# Nanobody substitutions against a YdhG-like protein

The target is a YdhG-like domain-containing protein from Actinomycetes.

Target sequence: MSEPETTPDTTPDTTTDTTPDAEAPGAPTTVDAYVHGFPDGPRQVLEQVHAALRRAVPGGEEKIRYGMPAIMFADRYGIHFAGWKKHVGLYPVGELDPDLEAEIAPHRAAKDTVQFFYKDPVPYDLIERVARALAARHRA

Starting nanobody, numbered sequentially along the chain: QVQLQESGGGLVQAGGSLRLSCAASGSTVSDAFMTWYRQAPGKQREWVATMIPSGTTFYASSVEGRFTLSRDNAKNTVYLQMNSLKPEDTAVYYCNLVTDEGDYWGQGTQVTVSS

Computed backbone of the complex, before any changes:
């Protein structure tokens, strides 16, 4: 919404910008730019998380939202991921069917937060299945 | 209907502090992504800080360490504590609430930081 103008049926792609802000030099504006800014180890994990989310939500809009990569399920809702020093986080991961919840439960850090540590094998197929399930719940 | 009411803006000298409030009705702040954006004259709207439903917070690099986002569920209100304010923080600050039902904005509150 930059503005009174509205992107009312869209999130603030008011955050869409085509003009760089002098106060945010180097801030990434695409998911690929964000991921490329990480060291090799974390970057490889983030690349695979990104790929898993793309498979889960084919054609989903990709953007930077809230300072982190997002793949949108619909105009107003999507899944976000962020790289941290030791892990990647996924947000939001709400209620899942019991079988899928049992698989994701070891990775939950909070009610809507899932974390995967770079030092452990990261279950990209599980991430894809989780994202697909979340997207299916929000399709109109 | 979801409504957001921002308050707490004003004039302050550089180095000072302000606390912005965003009180929500028609939706629960702990179920939403709660975000502050700001827009200075002649610039695009800039993301400042977001709290997701779990309470985890994310900050723009320009404000990290100086601004703190918090939430009072009983009052259905989020707060942005802004410390060590600089003239470049001068902007209209907007509260945004996003759920699977919608994406809602407040009217904005002016923050002016004089040098």
């Amino acid at each position: 919404m930059s503005e009174p103008e509205t992107t009312p049926d869209t999130t603030p792609d008011t955050t869409t910008d085509t003009t760089p802000d002098a106060e945010a030099p180097g801030a990434p504006t695409t998911v690929d730019a964000y991921v490329h800014g990480f060291p090799d180890g974390p970057r490889q994990v983030l690349e695979q998380v990104h790929a898993a989310l793309r498979r889960a939500v084919p054609g989903g809009e990709e953007k930077i939202r809230y300072g982190m990569p997002a793949i949108m399920f619909a105009d107003r809702y999507g899944i976000h991921f962020a790289g941290w020093k030791k892990h990647v986080g996924l947000y939001p991961v709400g209620e899942l069917d019991p079988d899928l919840e049992a698989e994701i439960a070891p990775h939950r850090a909070a009610k809507d937060t899932v974390q995967f540590f770079y030092k452990d094998p990261v279950p990209y197929d599980l991430i894809e299945r989780v994202a697909r399930a979340l997207a299916a719940r929000h399709r109109a | 209907q979801v409504q957001l009411q921002e308050s707490g803006g004003g004039l302050v000298q550089a180095g000072g502090s302000l606390r912005l409030s965003c009180a929500a009705s028609g939706s629960t702040v702990s179920d939403a992504f709660m975000t502050w954006y700001r827009q200075a004259p002649g610039k695009q709207r800039e993301w400042v800080a977001t709290m997701i439903p779990s309470g985890t917070t994310f900050y723009a690099s320009s404000v990290e360490g100086r601004f703190t986002l918090s939430r009072d569920n009983a009052k259905n209100t989020v707060y942005l504590q802004m410390n060590s304010l600089k003239p470049e923080d001068t902007a209209v600050y907007y509260c945004n609430l996003v759920t699977d039902e919608g994406d809602y904005w407040g009217q904005g509150t002016q923050v002016t930081v004089s040098s």

All structures and binding effects here are predictions from computer-generated interfaces, not measurements.

## CDR1 and CDR2 contacts

The first mutant combines p.Phe33Glu and p.Ser54Gly and is expected to reduce affinity. In the parent sequence, Phe33 of CDR1 rests against target Tyr66, His80 and Pro92, while Ser54 of CDR2 hydrogen-bonds to target Thr113. The mutant has no reliable pose. A charge on an aromatic patch or the missing hydroxyl could be responsible.

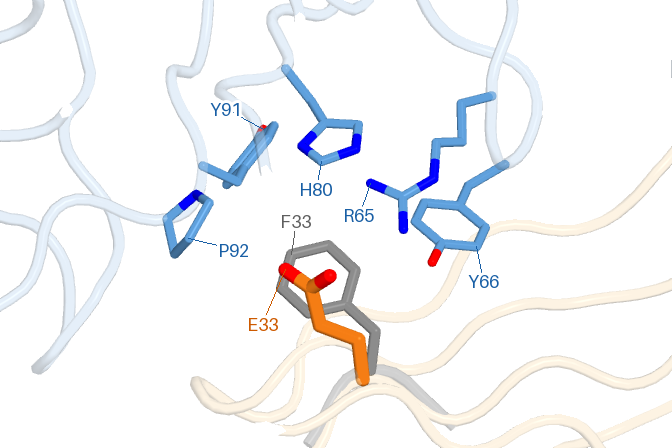
The p.Phe33Glu substitution overlaid on the parent pose near target Tyr66, His80 and Pro92, with the old side chain gray, the new one orange and target residues blue. In every panel, a dashed line is a polar contact in that particular model; the discussion ignores those that don't recur across predictions.

On its own, p.Pro53Leu is also expected to reduce affinity. Binder Pro53 touches target Asp112, and with leucine the complex cannot be placed confidently. Proline restricts the backbone, so it may help shape CDR2.

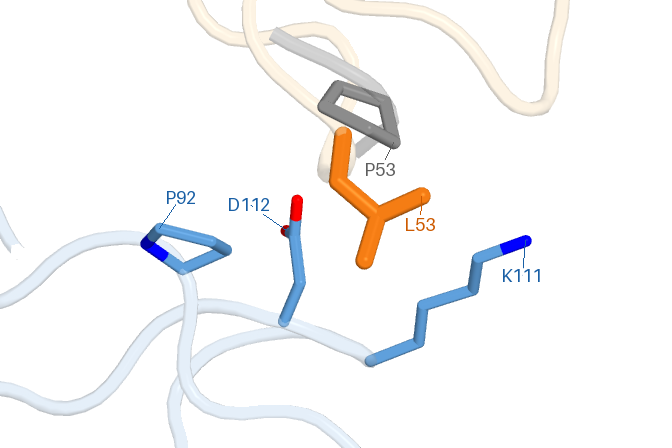
The p.Pro53Leu substitution overlaid on the parent pose near target Lys111 and Asp112.

For p.Phe33Gln, the expectation is reduced affinity, and again no dependable pose emerges. This single substitution suggests that even an uncharged polar side chain poorly replaces the ring against target Tyr66, His80 and Pro92.

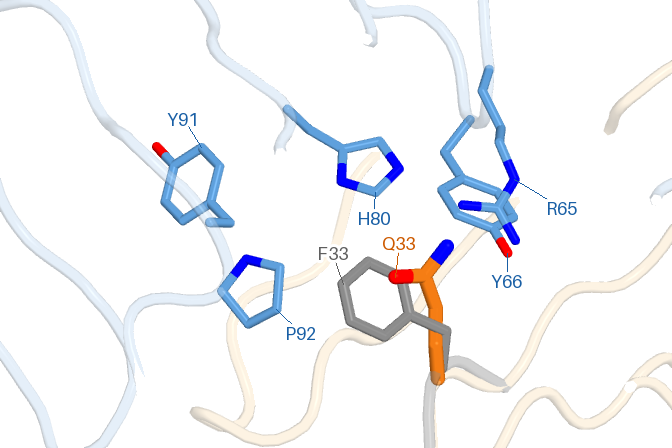
The p.Phe33Gln substitution overlaid on the parent pose near target Tyr66, His80 and Pro92.

## CDR3 and the aromatic side chains

The CDR3 substitution p.Gly102Ser is expected to enhance affinity. Glycine only grazes target Arg76, whereas serine forms a backbone hydrogen bond to target Tyr77. The pose shifts: binder Phe58 gains contact with target Ala82, and binder Asp100 stops packing against target His138. Serine may steady the loop by limiting its flexibility. This mutant becomes the parent sequence.

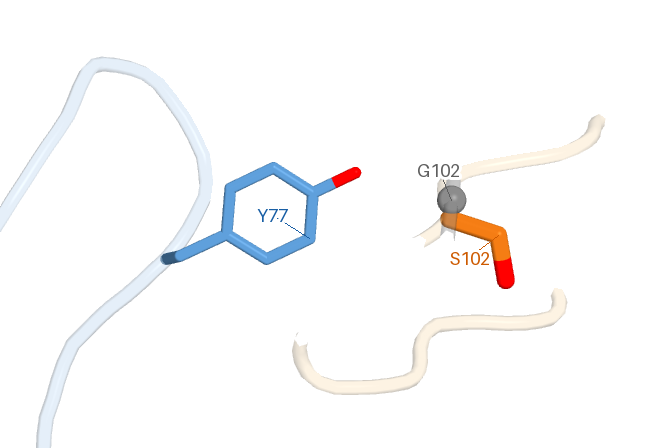
The p.Gly102Ser substitution beside target Tyr77, with the old binder overlaid on the new pose.

Together, p.Phe33Met and p.Asp103Ser are expected to reduce affinity. Binder Phe33 now also reaches target Tyr91, and binder Asp103 lies against target Arg76. The mutant's pose is uncertain. Methionine lacks a flat ring and serine lacks a charge to complement arginine, so either loss may matter.

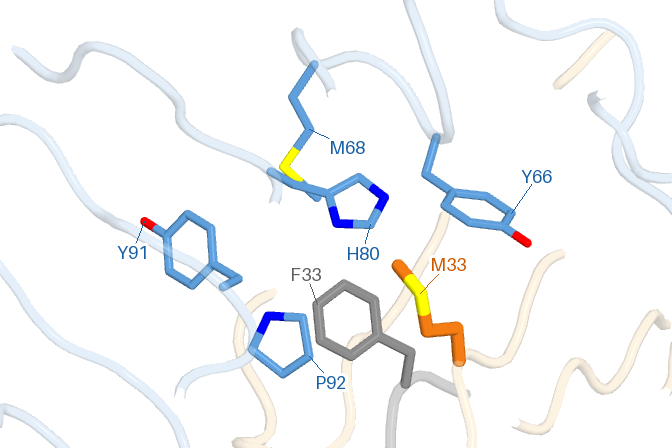
The p.Phe33Met substitution near target Tyr66, His80, Tyr91 and Pro92.

The triple mutant p.Phe33Asn, p.Pro53Lys and p.Thr99Trp is expected to reduce affinity sharply. It gives no trustworthy pose. Besides replacing the ring and proline already discussed, it adds bulk where binder Thr99 just brushes target Tyr77. The substitutions at 33 and 53 could explain the result without any penalty from tryptophan.

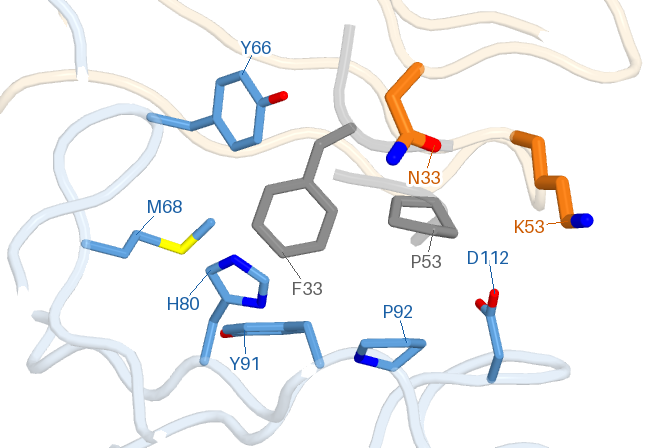
The p.Phe33Asn and p.Pro53Lys substitutions near target Tyr66, His80, Tyr91, Pro92 and Asp112.

Pairing p.Phe58Pro with p.Glu101Asp is expected to reduce affinity. Binder Phe58 covers target Met68, Ala82 and Trp84, while binder Glu101 hardly meets target Tyr77. The mutant's placement is unresolved, but proline is the likelier cause, since it removes hydrophobic surface and can distort a strand.

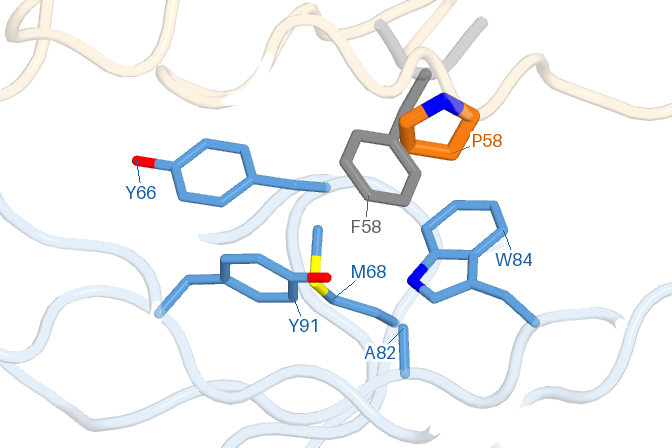
The p.Phe58Pro substitution near target Met68, Ala82 and Trp84.

With p.Asp31Tyr, p.Phe33Tyr and p.Phe58Trp, a large reduction in affinity is expected. Tyrosine at 31 cannot keep the parent's salt bridge to target Lys111, and both binder phenylalanines become larger, more polar rings. Crowding is plausible, although no credible pose is available to show it.

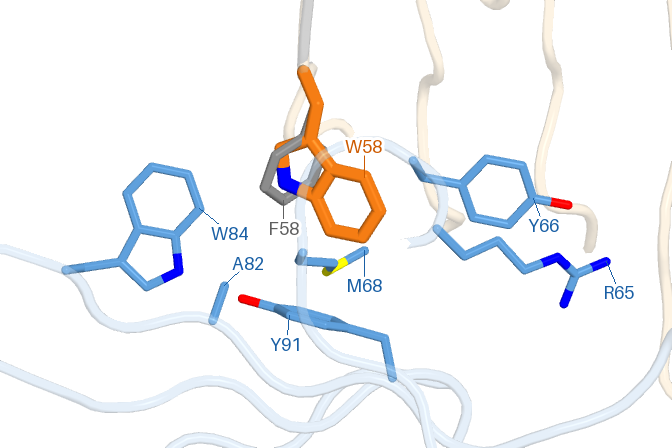
The p.Phe58Trp substitution overlaid on the parent pose near target Met68, Ala82 and Trp84.

The combination of p.Ser54Asn and p.Asp100Tyr is expected to reduce affinity. In this parent, Ser54 sits against target Thr113, while Asp100 makes a salt bridge to target Arg137 and a backbone hydrogen bond to target His138. The mutant does not dock convincingly, perhaps because the charge pair is gone or asparagine fits poorly.

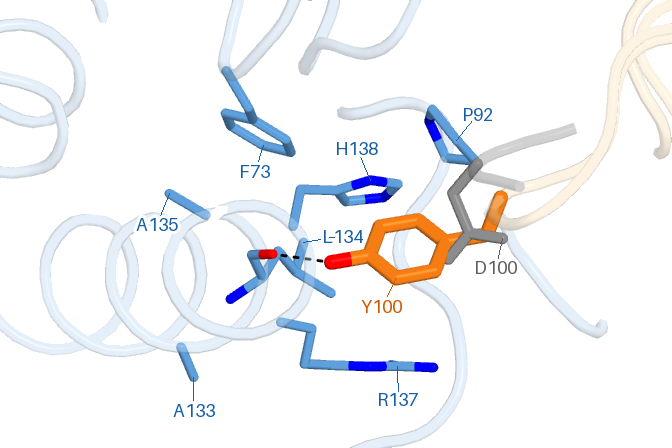
The p.Asp100Tyr substitution near target Arg137 and His138.

For p.Phe58Tyr, p.Glu101Thr and p.Asp103Asn together, affinity is expected to fall greatly. The mutant adds a hydroxyl by the target's hydrophobic Met68, Ala82 and Trp84, and removes two negative charges from CDR3 near target Arg76 and Tyr77. Either could be costly, and its pose is too uncertain to say which.

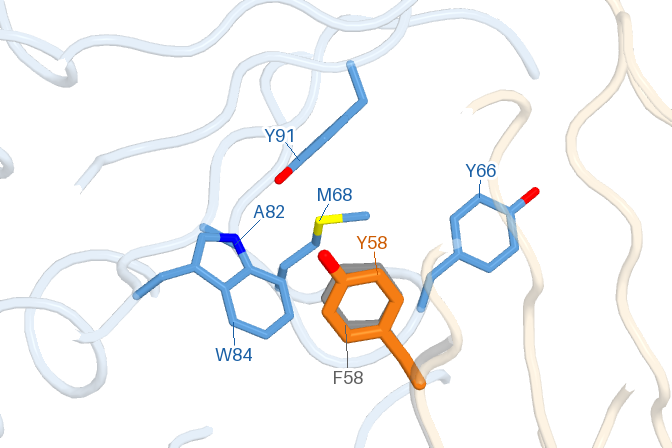
The p.Phe58Tyr substitution overlaid on the parent pose near target Met68, Ala82 and Trp84.

## Around target Trp84 and Tyr66

The CDR2 pair p.Thr56Lys and p.Phe58Met is expected to enhance affinity greatly. Binder residue 56 keeps its contact with target Trp84 and, as lysine, also reaches target His87. Met58 retains Trp84 but gives up phenylalanine's contacts with target Met68 and Ala82. The nanobody adopts a different pose, which these flexible side chains may permit, though neither can be credited alone. Both enter the parent sequence.

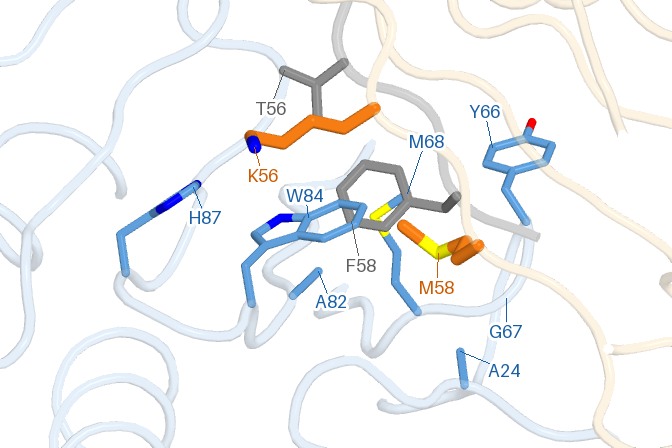
The p.Phe58Met and p.Thr56Lys substitutions near target Met68, Trp84 and His87.

A mutant carrying p.Asp31Pro, p.Thr35Ile and p.Val98Asp is expected to enhance affinity. Binder residue 31 loses its contact with target Lys111, but Ile35 packs against target Tyr66, which threonine scarcely reached. Binder Asp98 keeps valine's packing on Tyr66, adds a hydrogen bond to it, and forms salt bridges with target Arg65 and Arg76.

As the pose shifts, binder Phe33 regains target Tyr66, His80 and Pro92, while binder Tyr37 leaves Tyr66 and binder Pro53 leaves target Thr113. Better packing and charge pairing plausibly outweigh these losses. All three substitutions are carried forward.

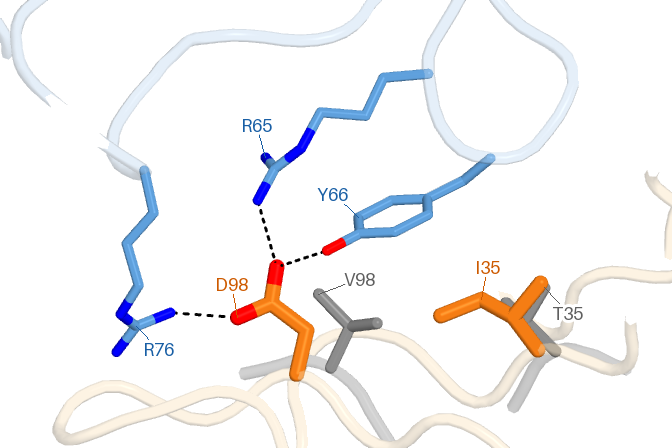
The p.Val98Asp and p.Thr35Ile substitutions near target Arg65, Tyr66 and Arg76.

Reduced affinity is expected for p.Asp98Trp. Tryptophan loses both salt bridges and the hydrogen bond, and instead lies against target Tyr66, His80 and Pro92, the very contacts that binder Phe33 now loses. Binder Pro31, Tyr37 and Pro53 gain contacts in the shifted pose, apparently without compensating. The new ring seems to compete with Phe33 while leaving the target's arginines without their partner.

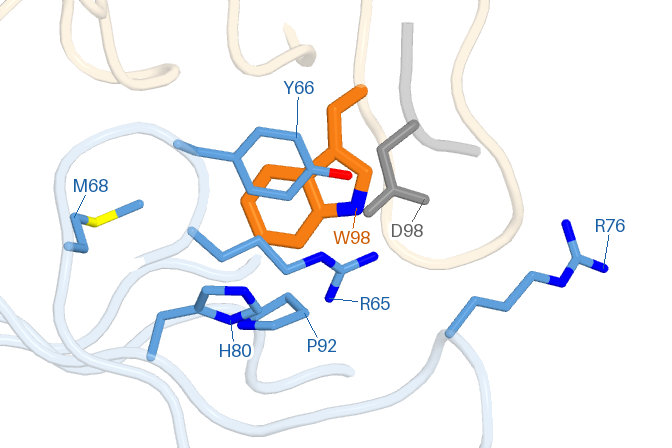
The p.Asp98Trp substitution near target Arg65, Tyr66, Arg76, His80 and Pro92.

## CDR2 and the target's tyrosines

The substitution p.Ile52Leu is expected to reduce affinity substantially. Binder Ile52 rests on target Tyr91, and leucine reaches target Met68 and Trp84 as well. However, the pose moves and binder Pro53 loses target Asp112. The contacts do not readily explain so large an effect; isoleucine's branching close to the backbone may help position the loop.

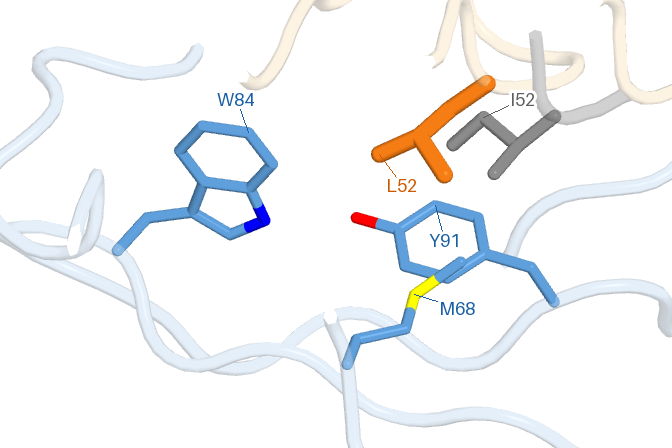
The p.Ile52Leu substitution near target Met68, Trp84 and Tyr91.

With p.Thr50Met, much lower affinity is expected. Binder Thr50 both packs against target Tyr66 and hydrogen-bonds to its backbone, whereas methionine only packs. In the shifted pose, binder Trp47 also loses its hydrogen bond to that backbone, and binder Pro53 leaves target Tyr91. Binder Asp100 loses its backbone bond to target Arg76, while binder Ser102 and Asp103 gain interactions there. A small hydroxyl-bearing side chain appears to suit position 50 better.

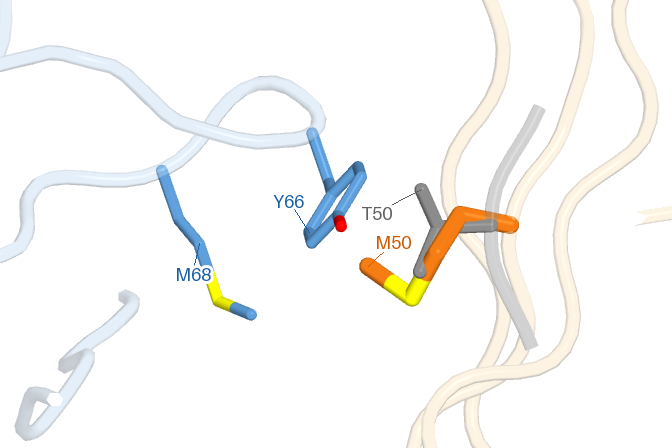
The p.Thr50Met substitution near target Tyr66 and Met68.

Combining p.Ile35Thr with p.Lys56Tyr is expected to reduce affinity markedly. Binder residue 35 again makes only glancing contact with target Tyr66. Binder Tyr56 abandons target Trp84 for target Tyr91, Ala110 and Thr113, and hydrogen-bonds to target Gln115. These new contacts belong to a different pose and apparently cannot replace the old ones, though the two substitutions' effects are inseparable.

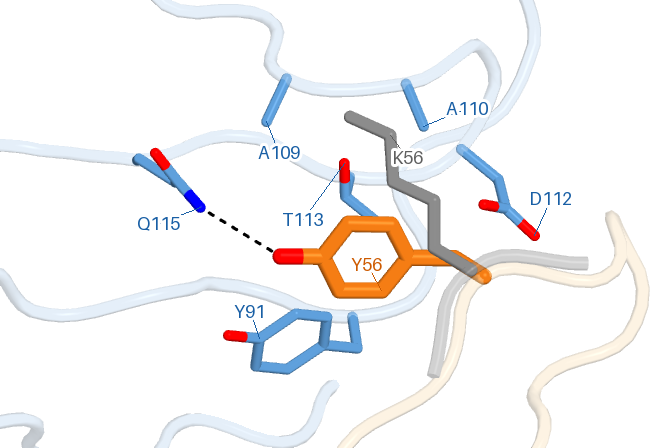
The p.Lys56Tyr substitution near target Tyr91, Ala110, Thr113 and Gln115, with the old binder overlaid on the new pose.

For p.Thr50Tyr, a steep reduction in affinity is expected. No reliable pose is found. Tyrosine has a hydroxyl, but at the far end of a bulky ring, so it probably cannot reproduce threonine's bond to the backbone of target Tyr66. As with methionine, the side chain may simply be too large.

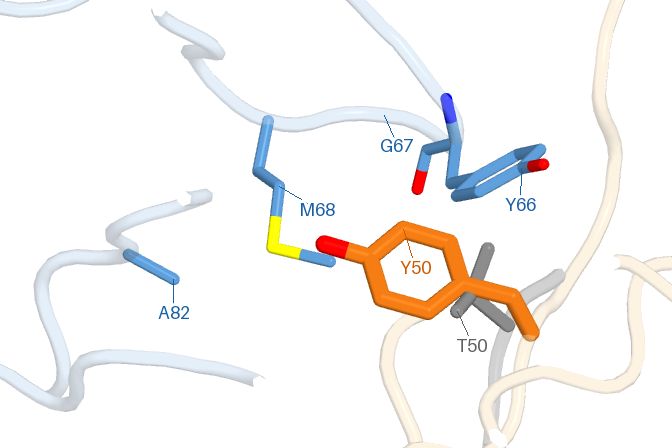
The p.Thr50Tyr substitution overlaid on the parent pose near target Tyr66, Gly67 and Met68.

## The whole interface

The best design carries p.Asp31Pro, p.Thr35Ile, p.Thr56Lys, p.Phe58Met, p.Val98Asp and p.Gly102Ser. Its interface is modelled with confidence, and it is expected to have much higher affinity than the starting nanobody.

Final sequence: QVQLQESGGGLVQAGGSLRLSCAASGSTVSPAFMIWYRQAPGKQREWVATMIPSGKTMYASSVEGRFTLSRDNAKNTVYLQMNSLKPEDTAVYYCNLDTDESDYWGQGTQVTVSS

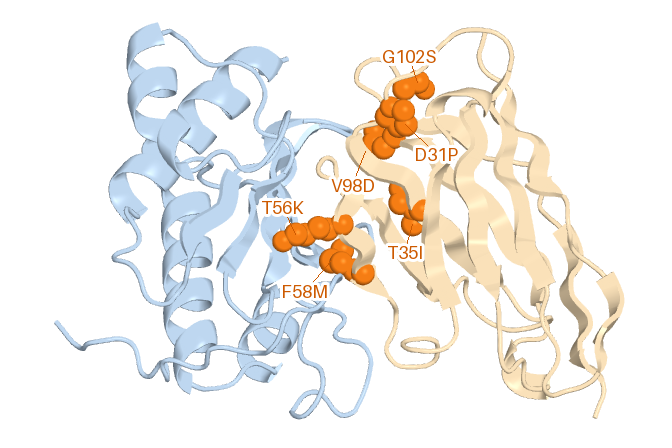
The final complex, with the target pale blue, the binder pale orange and side chains that differ from the start as orange spheres.

The predictions favor a binder that surrounds target Tyr66. Binder Phe33 supplies a nonpolar ring that also spans target Met68, His80, Tyr91 and Pro92, Ile35 adds hydrophobic packing, and Trp47 and Thr50 hydrogen-bond to the Tyr66 backbone. Alongside them, a negative charge at binder position 98 pairs with target Arg65 and Arg76. Binder residues 99 to 101 make backbone hydrogen bonds to the target around Arg76 and Tyr77, and serine is preferred to glycine at 102.

In CDR2, the predictions favor Ile52 against target Tyr91, Pro53 against Tyr91 and Asp112, and the flexible pair Lys56 and Met58 against target Trp84. They disfavor bulk at binder position 50, leucine at 52 or 53, and tryptophan at 98. Every mutant replacing Phe33 is also expected to bind less well, although only glutamine is examined alone. Extra contacts are best treated with caution when they displace these anchoring residues.